Substitutions in a nanobody against gamma-glutamyl-gamma-aminobutyrate hydrolase

The target was gamma-glutamyl-gamma-aminobutyrate hydrolase: MTAKQPLIGVPACVRSMDQMPFHVVGDKYVRAVSLGAKGIPVVFPALGDLIPLAEMIDRLDGIMLTGSPSNVHPTRYGQTPTPEAEPHDEWRDETTLPLIELALEHGVPLFAICRGYQELNVALGGTLYPRVHELEGRLDHRAPKVENMDIKYGPRHSVDLTPGGELEKILGVRRIEINSLHWQAIDQVADRLAIEAIAPDGTYEAVSVKGASTFALGVQWHPEYKVRENPASLKMFEAFGDAARQRAEARAQGRLALAV

The starting nanobody, numbered sequentially along its chain, was: QVQLVESGGGMVQPGGSLRLSCAASGFSIGDYNSSWVRRAPGKGPEWVSTISKDGDKASYADSVKGRFTISRDNAKNTLYLQMNSLKPEDTALYYCTAFENTSKTESGIPDVYWGQGTQVTVSS

Folding the sequences together gives this model.
Amino acid sequence: MTAKQPLIGVPACVRSMDQMPFHVVGDKYVRAVSLGAKGIPVVFPALGDLIPLAEMIDRLDGIMLTGSPSNVHPTRYGQTPTPEAEPHDEWRDETTLPLIELALEHGVPLFAICRGYQELNVALGGTLYPRVHELEGRLDHRAPKVENMDIKYGPRHSVDLTPGGELEKILGVRRIEINSLHWQAIDQVADRLAIEAIAPDGTYEAVSVKGASTFALGVQWHPEYKVRENPASLKMFEAFGDAARQRAEARAQGRLALAV
Amino acid sequence: QVQLVESGGGMVQPGGSLRLSCAASGFSIGDYNSSWVRRAPGKGPEWVSTISKDGDKASYADSVKGRFTISRDNAKNTLYLQMNSLKPEDTALYYCTAFENTSKTESGIPDVYWGQGTQVTVSS
Repeated sequence: MTAKQPLIGVPACVRSMDQMPFHVVGDKYVRAVSLGAKGIPVVFPALGDLIPLAEMIDRLDGIMLTGSPSNVHPTRYGQTPTPEAEPHDEWRDETTLPLIELALEHGVPLFAICRGYQELNVALGGTLYPRVHELEGRLDHRAPKVENMDIKYGPRHSVDLTPGGELEKILGVRRIEINSLHWQAIDQVADRLAIEAIAPDGTYEAVSVKGASTFALGVQWHPEYKVRENPASLKMFEAFGDAARQRAEARAQGRLALAV
Repeated sequence: QVQLVESGGGMVQPGGSLRLSCAASGFSIGDYNSSWVRRAPGKGPEWVSTISKDGDKASYADSVKGRFTISRDNAKNTLYLQMNSLKPEDTALYYCTAFENTSKTESGIPDVYWGQGTQVTVSS
């Protein structure tokens, strides 16, 4: 189906540049929306309740949550802040955490990557391990310390996909190789999430939202990196794009129920 | 041929016990950390337990703590899971893994091995 181009929202991170706050999104993410999902990426600021998020999602056909060097604030999952859980991005937390519930409630396709995957779990009531490499017997899930980005984002370990799960349906295989560039991982999985992938050390690597009416998937790895050069990554972004095109068509035909 | 092969599954009544084995071929399991993972019918995978390559440290999911014991015998190239006080919710396909926790080189990829699984059924 040649559908109209969906408008896919990408919430920003807040980062200090030259002592001034900027609302930024990594280039690899906006390229993955354009080249993989075949959608129009729209970066929007992390302003929390300063923008009416329900009005925002009424104008969007999909939402992609990006990775980030920052971590979800531990108080968001009931833990005490520690220096080891820094840095934080509280404006992002104030934006993405409530946005997740609104998107799911109103049938907006949602693709959550790395930090976004962790935000999906926290928003729905789950918890995180702050430093997974310090847990006994776990893989070191952090990025390799190399300058070559293709090696840094290259394959690090396999994951076992849930049989009959959403990710197996998209990919058509039971096992894939993934990259790994994270300090934190899901601890308690929110009740509303189904596990879609597990690493050999027991670390959960992907989830889907139980009973979602549309695409609603989170992954701990980075499928956005050079999306067209990895067939599994491209398939995930194509499935996300297809769901976003269906919402765009429903909007054009006046068939969406508005959030406001 | 490099592989992990599980055995020791079967049918057992609630409150019963089973001992699962995971035998490595074609490599030394003593070079790796190992885990047990399970997959219940209609559910995704659930981590059960992990043991260090030396066997000196182990961790468990909350759902199995106090009932299950992971162990290893590196001389026999085998990993074990002793399961006591079994419940119907323990019914699942149990599979083992072996993995390096980090590569020795900056650009190296850690070794990972997956087992095929053995079925455990707990029913009254």

All structures and binding effects here were computed, and none was measured.

The first candidate carried T102A in the nanobody's CDR3, where Thr102 only grazed the target's Asp140. Predicted affinity fell sharply, and no reliable complex emerged. So faint a contact did not explain the loss. The starting design remained the template, meaning the best design so far and the basis for the next candidate.

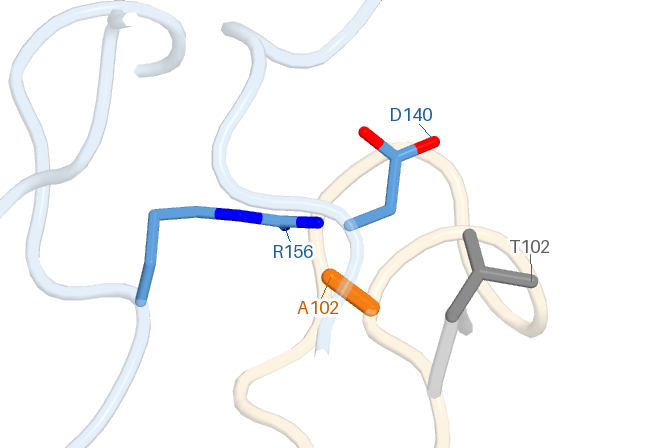
T102A near target Asp140 and Arg156, with the old side chain in gray, the new one in orange and target residues in blue. Only one of the repeated predictions is pictured each time, with dashes for its possible hydrogen bonds; a bond that most other predictions lack is treated as absent in the text.

Next came F99Y/T102A. Phe99, also in CDR3, lay against two target loops, at Gly137, Arg138 and Leu139 and at Pro200 and Asp201, while Thr102 brushed Asp140. The predicted effect was positive, and this became the template. Tyr99 still spanned both loops and added a hydrogen bond to the target's Gly137 backbone. Ala102 had no lasting contact, and nanobody Ser35 lost its hydrogen bond to the target's Pro200 backbone. Since T102A alone had been unfavorable, the gain pointed to tyrosine, probably through its hydroxyl.

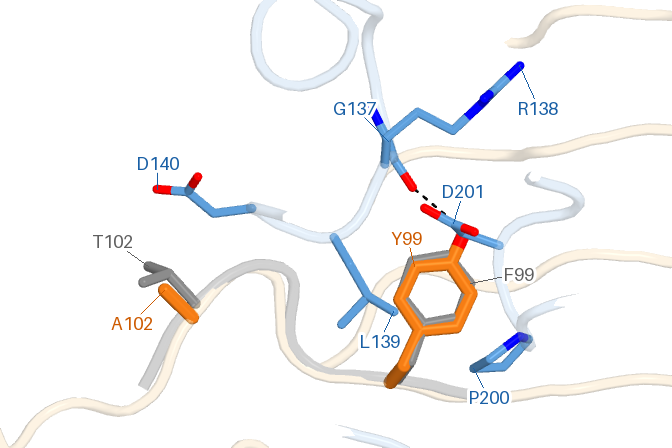
F99Y/T102A with target Gly137 through Asp140, Pro200 and Asp201.

Y99F/E106D removed the hydroxyl bonded to target Gly137 and shortened CDR3's Glu106, which skimmed target Pro144 and Val146. The predicted effect was strongly negative. Phe99 kept the ring contacts and nanobody Ser35 regained its bond, but the bond to Gly137 vanished, as did nanobody Asn33's contact with that glycine. This fitted a role for the hydroxyl, although Asp106, with the same faint contacts as before, could have contributed.

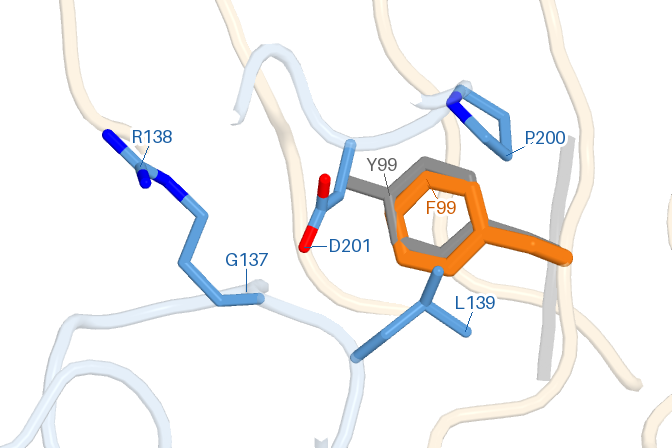
Y99F among target Gly137, Leu139, Pro200 and Asp201.

In N33H/Y99S, both original residues touched target Gly137: Asn33 from CDR1, and Tyr99 as part of its bridge between the loops. Predicted affinity fell, so the template stayed. His33 kept that contact and hydrogen-bonded to target Glu136, and Ala102 reached target Asp140, but Ser99 touched only Leu139. The new contacts apparently could not make up for the missing ring.

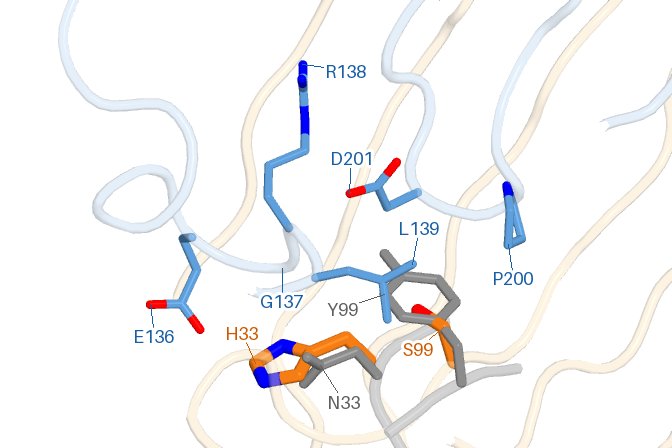
N33H/Y99S with target Glu136, Gly137, Leu139 and Pro200.

N33G/Y99W replaced the same two neighbors of target Gly137 with the smallest and largest amino acids. Predicted affinity fell steeply, and the nanobody could not be placed with confidence. Tryptophan may have been too bulky, or glycine may have loosened CDR1, but the pair left this unresolved.

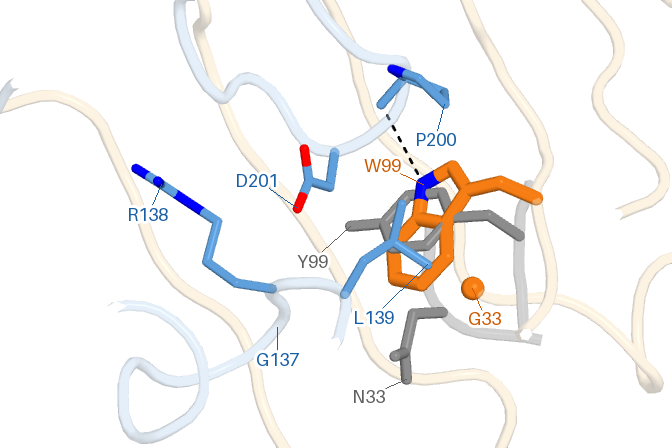
N33G/Y99W with target Gly137, Arg138, Leu139, Pro200 and Asp201.

D56G/E100T changed CDR2's Asp56, which had no persistent partner, and CDR3's Glu100, which lightly touched target Leu139. Predicted affinity rose, and both substitutions entered the template. Gly56 and Thr100 made no new contacts that would explain it. Shedding two negative charges might have suited a target surface bearing Glu136, Asp140 and Asp201, but neither substitution was tested alone.

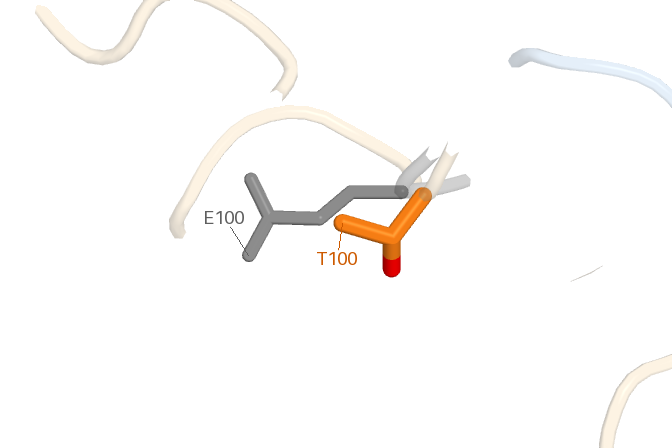
E100T, with no target residue near enough to be drawn.

Y99R put a flexible, positively charged side chain in place of the ring lying across target Gly137, Leu139, Pro200 and Asp201. The predicted effect was strongly negative, with no dependable binding pose. This single substitution suggested that the site preferred a flat ring to a charge, even with Asp201 nearby.

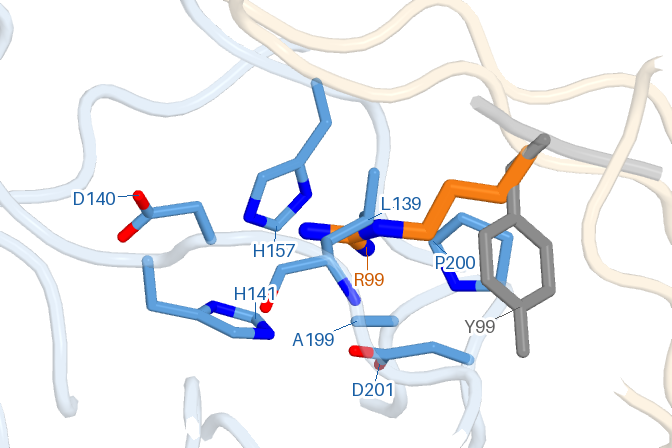
Y99R laid onto the template's pose, near target Leu139, Asp140, Pro200 and Asp201.

Another candidate, N33R, altered only the asparagine resting against target Gly137. There was a large fall in predicted affinity, and the modelled arrangement became uncertain. Arginine's length or charge was probably hard to accommodate so close to the target loop.

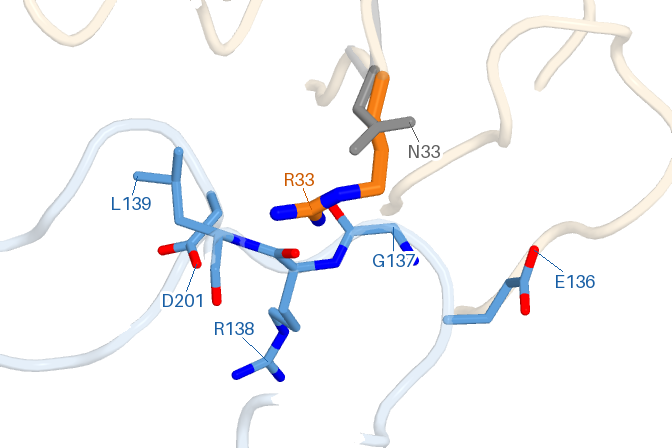
N33R laid onto the template's pose, near target Glu136 through Leu139 and Asp201.

Y99S/E106M exchanged the tyrosine bridging the target loops and Glu106, which in this template met target Val146. Predicted affinity fell far below the template's. Ser99 reached only Leu139 and Pro200, and Met106 found no stable partner. Nanobody Trp114 gained packing against target Ser158, while Ile109 lost its contact with target Pro155. Loss of the ring and its hydrogen bond was a plausible cause, though methionine may have shared the blame.

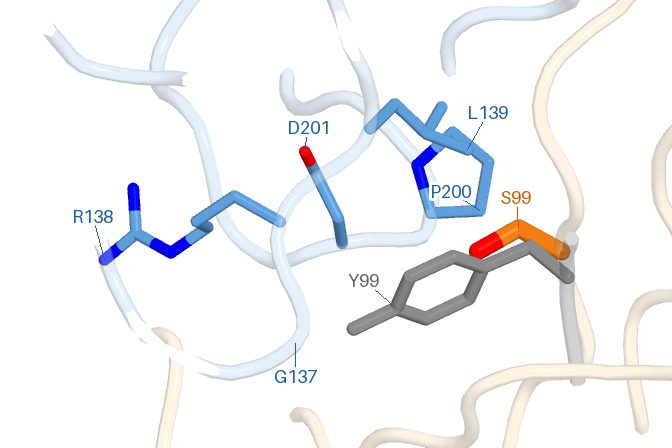
Y99S among target Gly137, Leu139, Pro200 and Asp201.

P110Q replaced a CDR3 proline that sat against target Leu139 and Arg156. Predicted affinity rose sharply, making this the template. Gln110 kept both contacts, added His157, and formed hydrogen bonds to the target backbone at Asp140 and Arg156, the latter through its own backbone. Proline lacks both a backbone NH and a polar side chain, so glutamine likely helped by supplying groups that could pair with exposed target backbone.

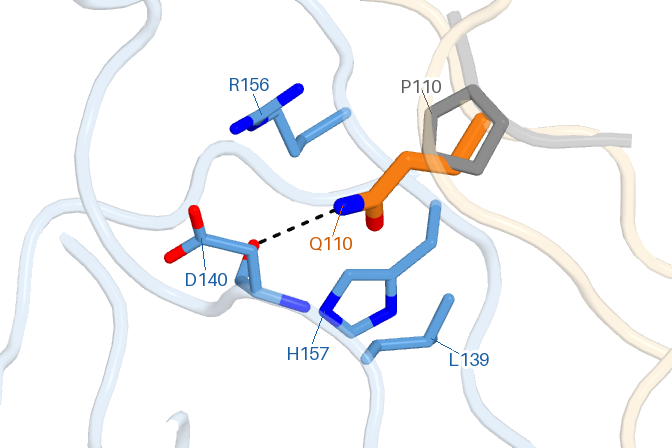
P110Q with target Leu139, Asp140, Arg156 and His157.

N33A/N101S trimmed Asn33, beside target Gly137, and CDR3's Asn101, which touched target Asp140 and hydrogen-bonded to its backbone. The predicted effect was negative. Both smaller residues stayed in contact with their partners, but the hydrogen bond disappeared, perhaps because serine was too short. Nanobody Ser52 and Gln110 also lost touch with target Glu136 and His157, respectively.

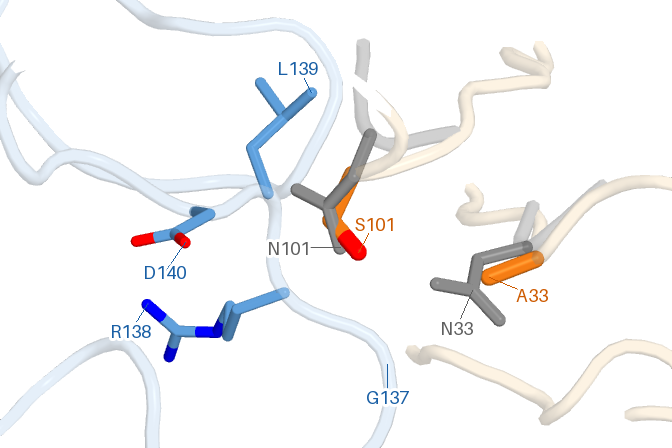
N33A/N101S along target Gly137 through Asp140.

N101T/G108T changed that same partner of target Asp140 along with CDR3's Gly108, whose backbone bonded to target Arg156. Predicted affinity fell. Thr108 preserved its backbone bond and reached target Pro144, but Thr101 only grazed Asp140, and contacts from nanobody Tyr99 to Arg138 and from Gln110 to His157 were lost. The missing Asn101 hydrogen bond was again a possible cause, though not an isolated one.

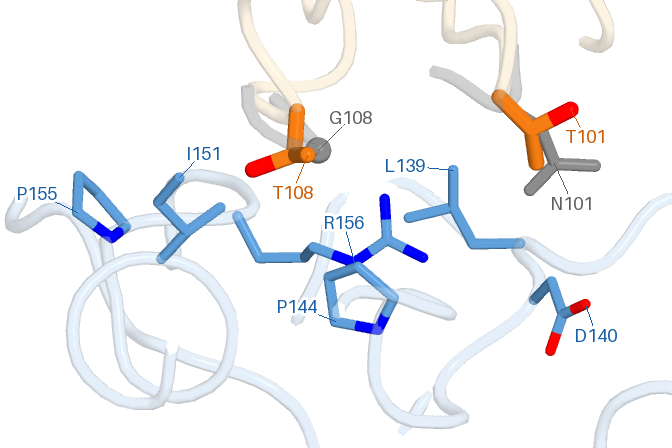
N101T/G108T with target Asp140, Pro144 and Arg156.

Y99D/E106L replaced Tyr99, seated across both target loops, and Glu106, now only brushing target Ile151. The predicted effect was large and negative, and no trustworthy pose was found. Aspartate would have removed the ring and put a negative charge near target Asp201, although leucine's share was unknown.

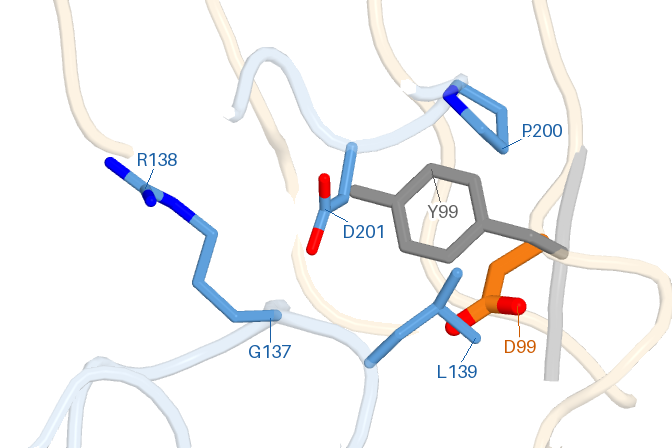
Y99D laid onto the template's pose, near target Gly137, Leu139, Pro200 and Asp201.

S35W enlarged a CDR1 serine that made slight contact with target Pro200 and Asp201. Predicted affinity fell heavily, leaving no well-defined complex. Serine's light contact need not have meant spare room, and tryptophan probably crowded the target loop.

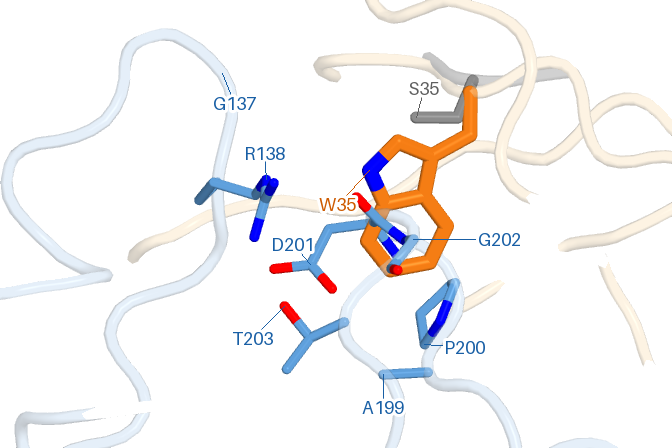
S35W laid onto the template's pose, near target Gly137, Arg138 and Ala199 through Thr203.

With N33G/E106S, the side chain against target Gly137 was removed and the one skimming target Ile151 was shortened. The predicted effect was negative. Gly33 had no sustained contact, Ser106 still skimmed Ile151, and nanobody Gln110 lost target His157. The reduced packing may have accounted for the decline.

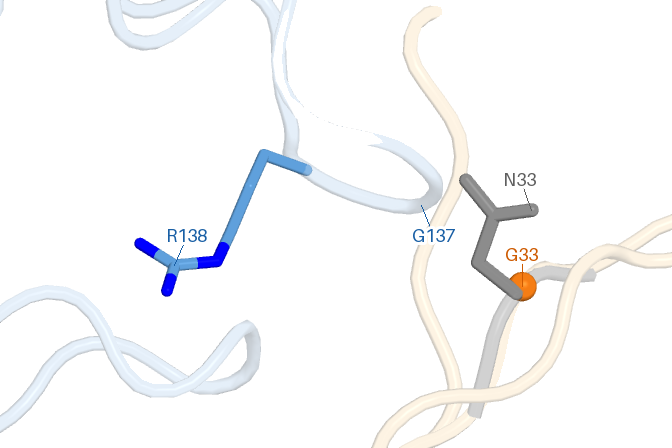
N33G beside target Gly137 and Arg138.

Y99N/Q110L changed two residues that bonded to target backbone, Tyr99 at Gly137 and Gln110 at Asp140 and Arg156. Predicted affinity fell sharply. Asn99 touched only Leu139 and Asp201. Leu110 kept Leu139 and Arg156, including the backbone pairing, but lost His157 and the Asp140 bond. Losses at both positions probably contributed.

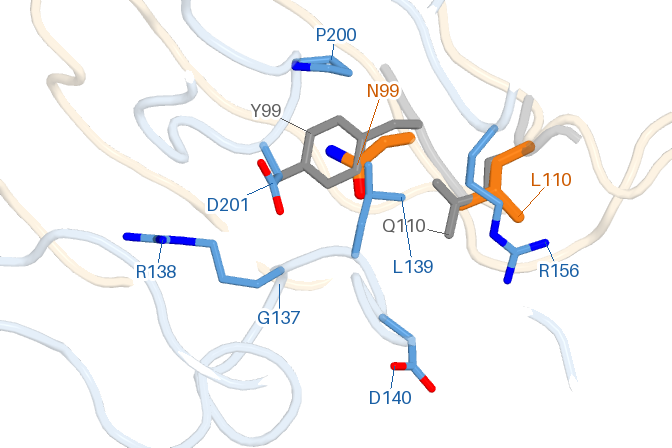
Y99N/Q110L with target Gly137 through Asp140, Arg156, Pro200 and Asp201.

The best design overall was the template established by P110Q, carrying D56G/F99Y/E100T/T102A/P110Q. Its predicted affinity was far above the starting nanobody's, and its interface was modelled with confidence.

Its sequence was: QVQLVESGGGMVQPGGSLRLSCAASGFSIGDYNSSWVRRAPGKGPEWVSTISKDGGKASYADSVKGRFTISRDNAKNTLYLQMNSLKPEDTALYYCTAYTNASKTESGIQDVYWGQGTQVTVSS

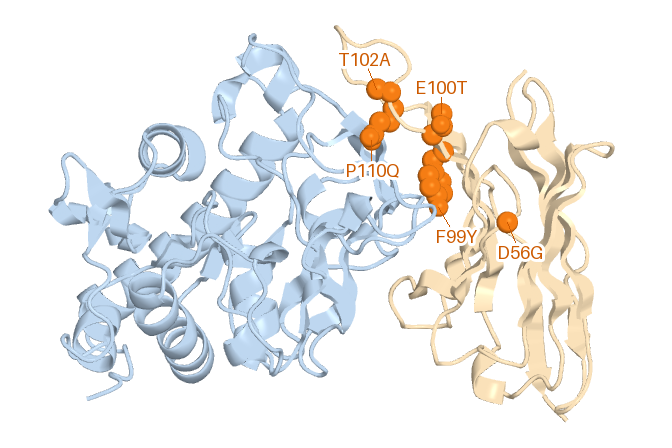
The whole final complex, with the target in pale blue, the nanobody in pale orange and side chains that differ from the start as orange spheres.

Overall, the predictions favored a binder that hydrogen-bonded to this target's exposed backbone while packing closely around it. That meant tyrosine at nanobody position 99, covering target Leu139 and Pro200 and bonding to Gly137, and glutamine at 110, bonding to Asp140 and Arg156. Asparagine was preferred at 101 and 33, though mostly on evidence from paired substitutions, and neutral residues at 56 and 100 were favored as a pair.

Much of the remaining modelled interface was never varied. Nanobody Arg39 formed a salt bridge and Tyr95 a hydrogen bond with target Asp160, Val37 and Pro45 covered target Ile198, Trp47 met target Gly202 and Tyr204, and Thr97, Val112 and Trp114 surrounded target Pro200. Around that core, the predictions argued against arginine at nanobody position 33, tryptophan at 35, proline at 110, Ala102 alongside Phe99, and every candidate that gave up Tyr99.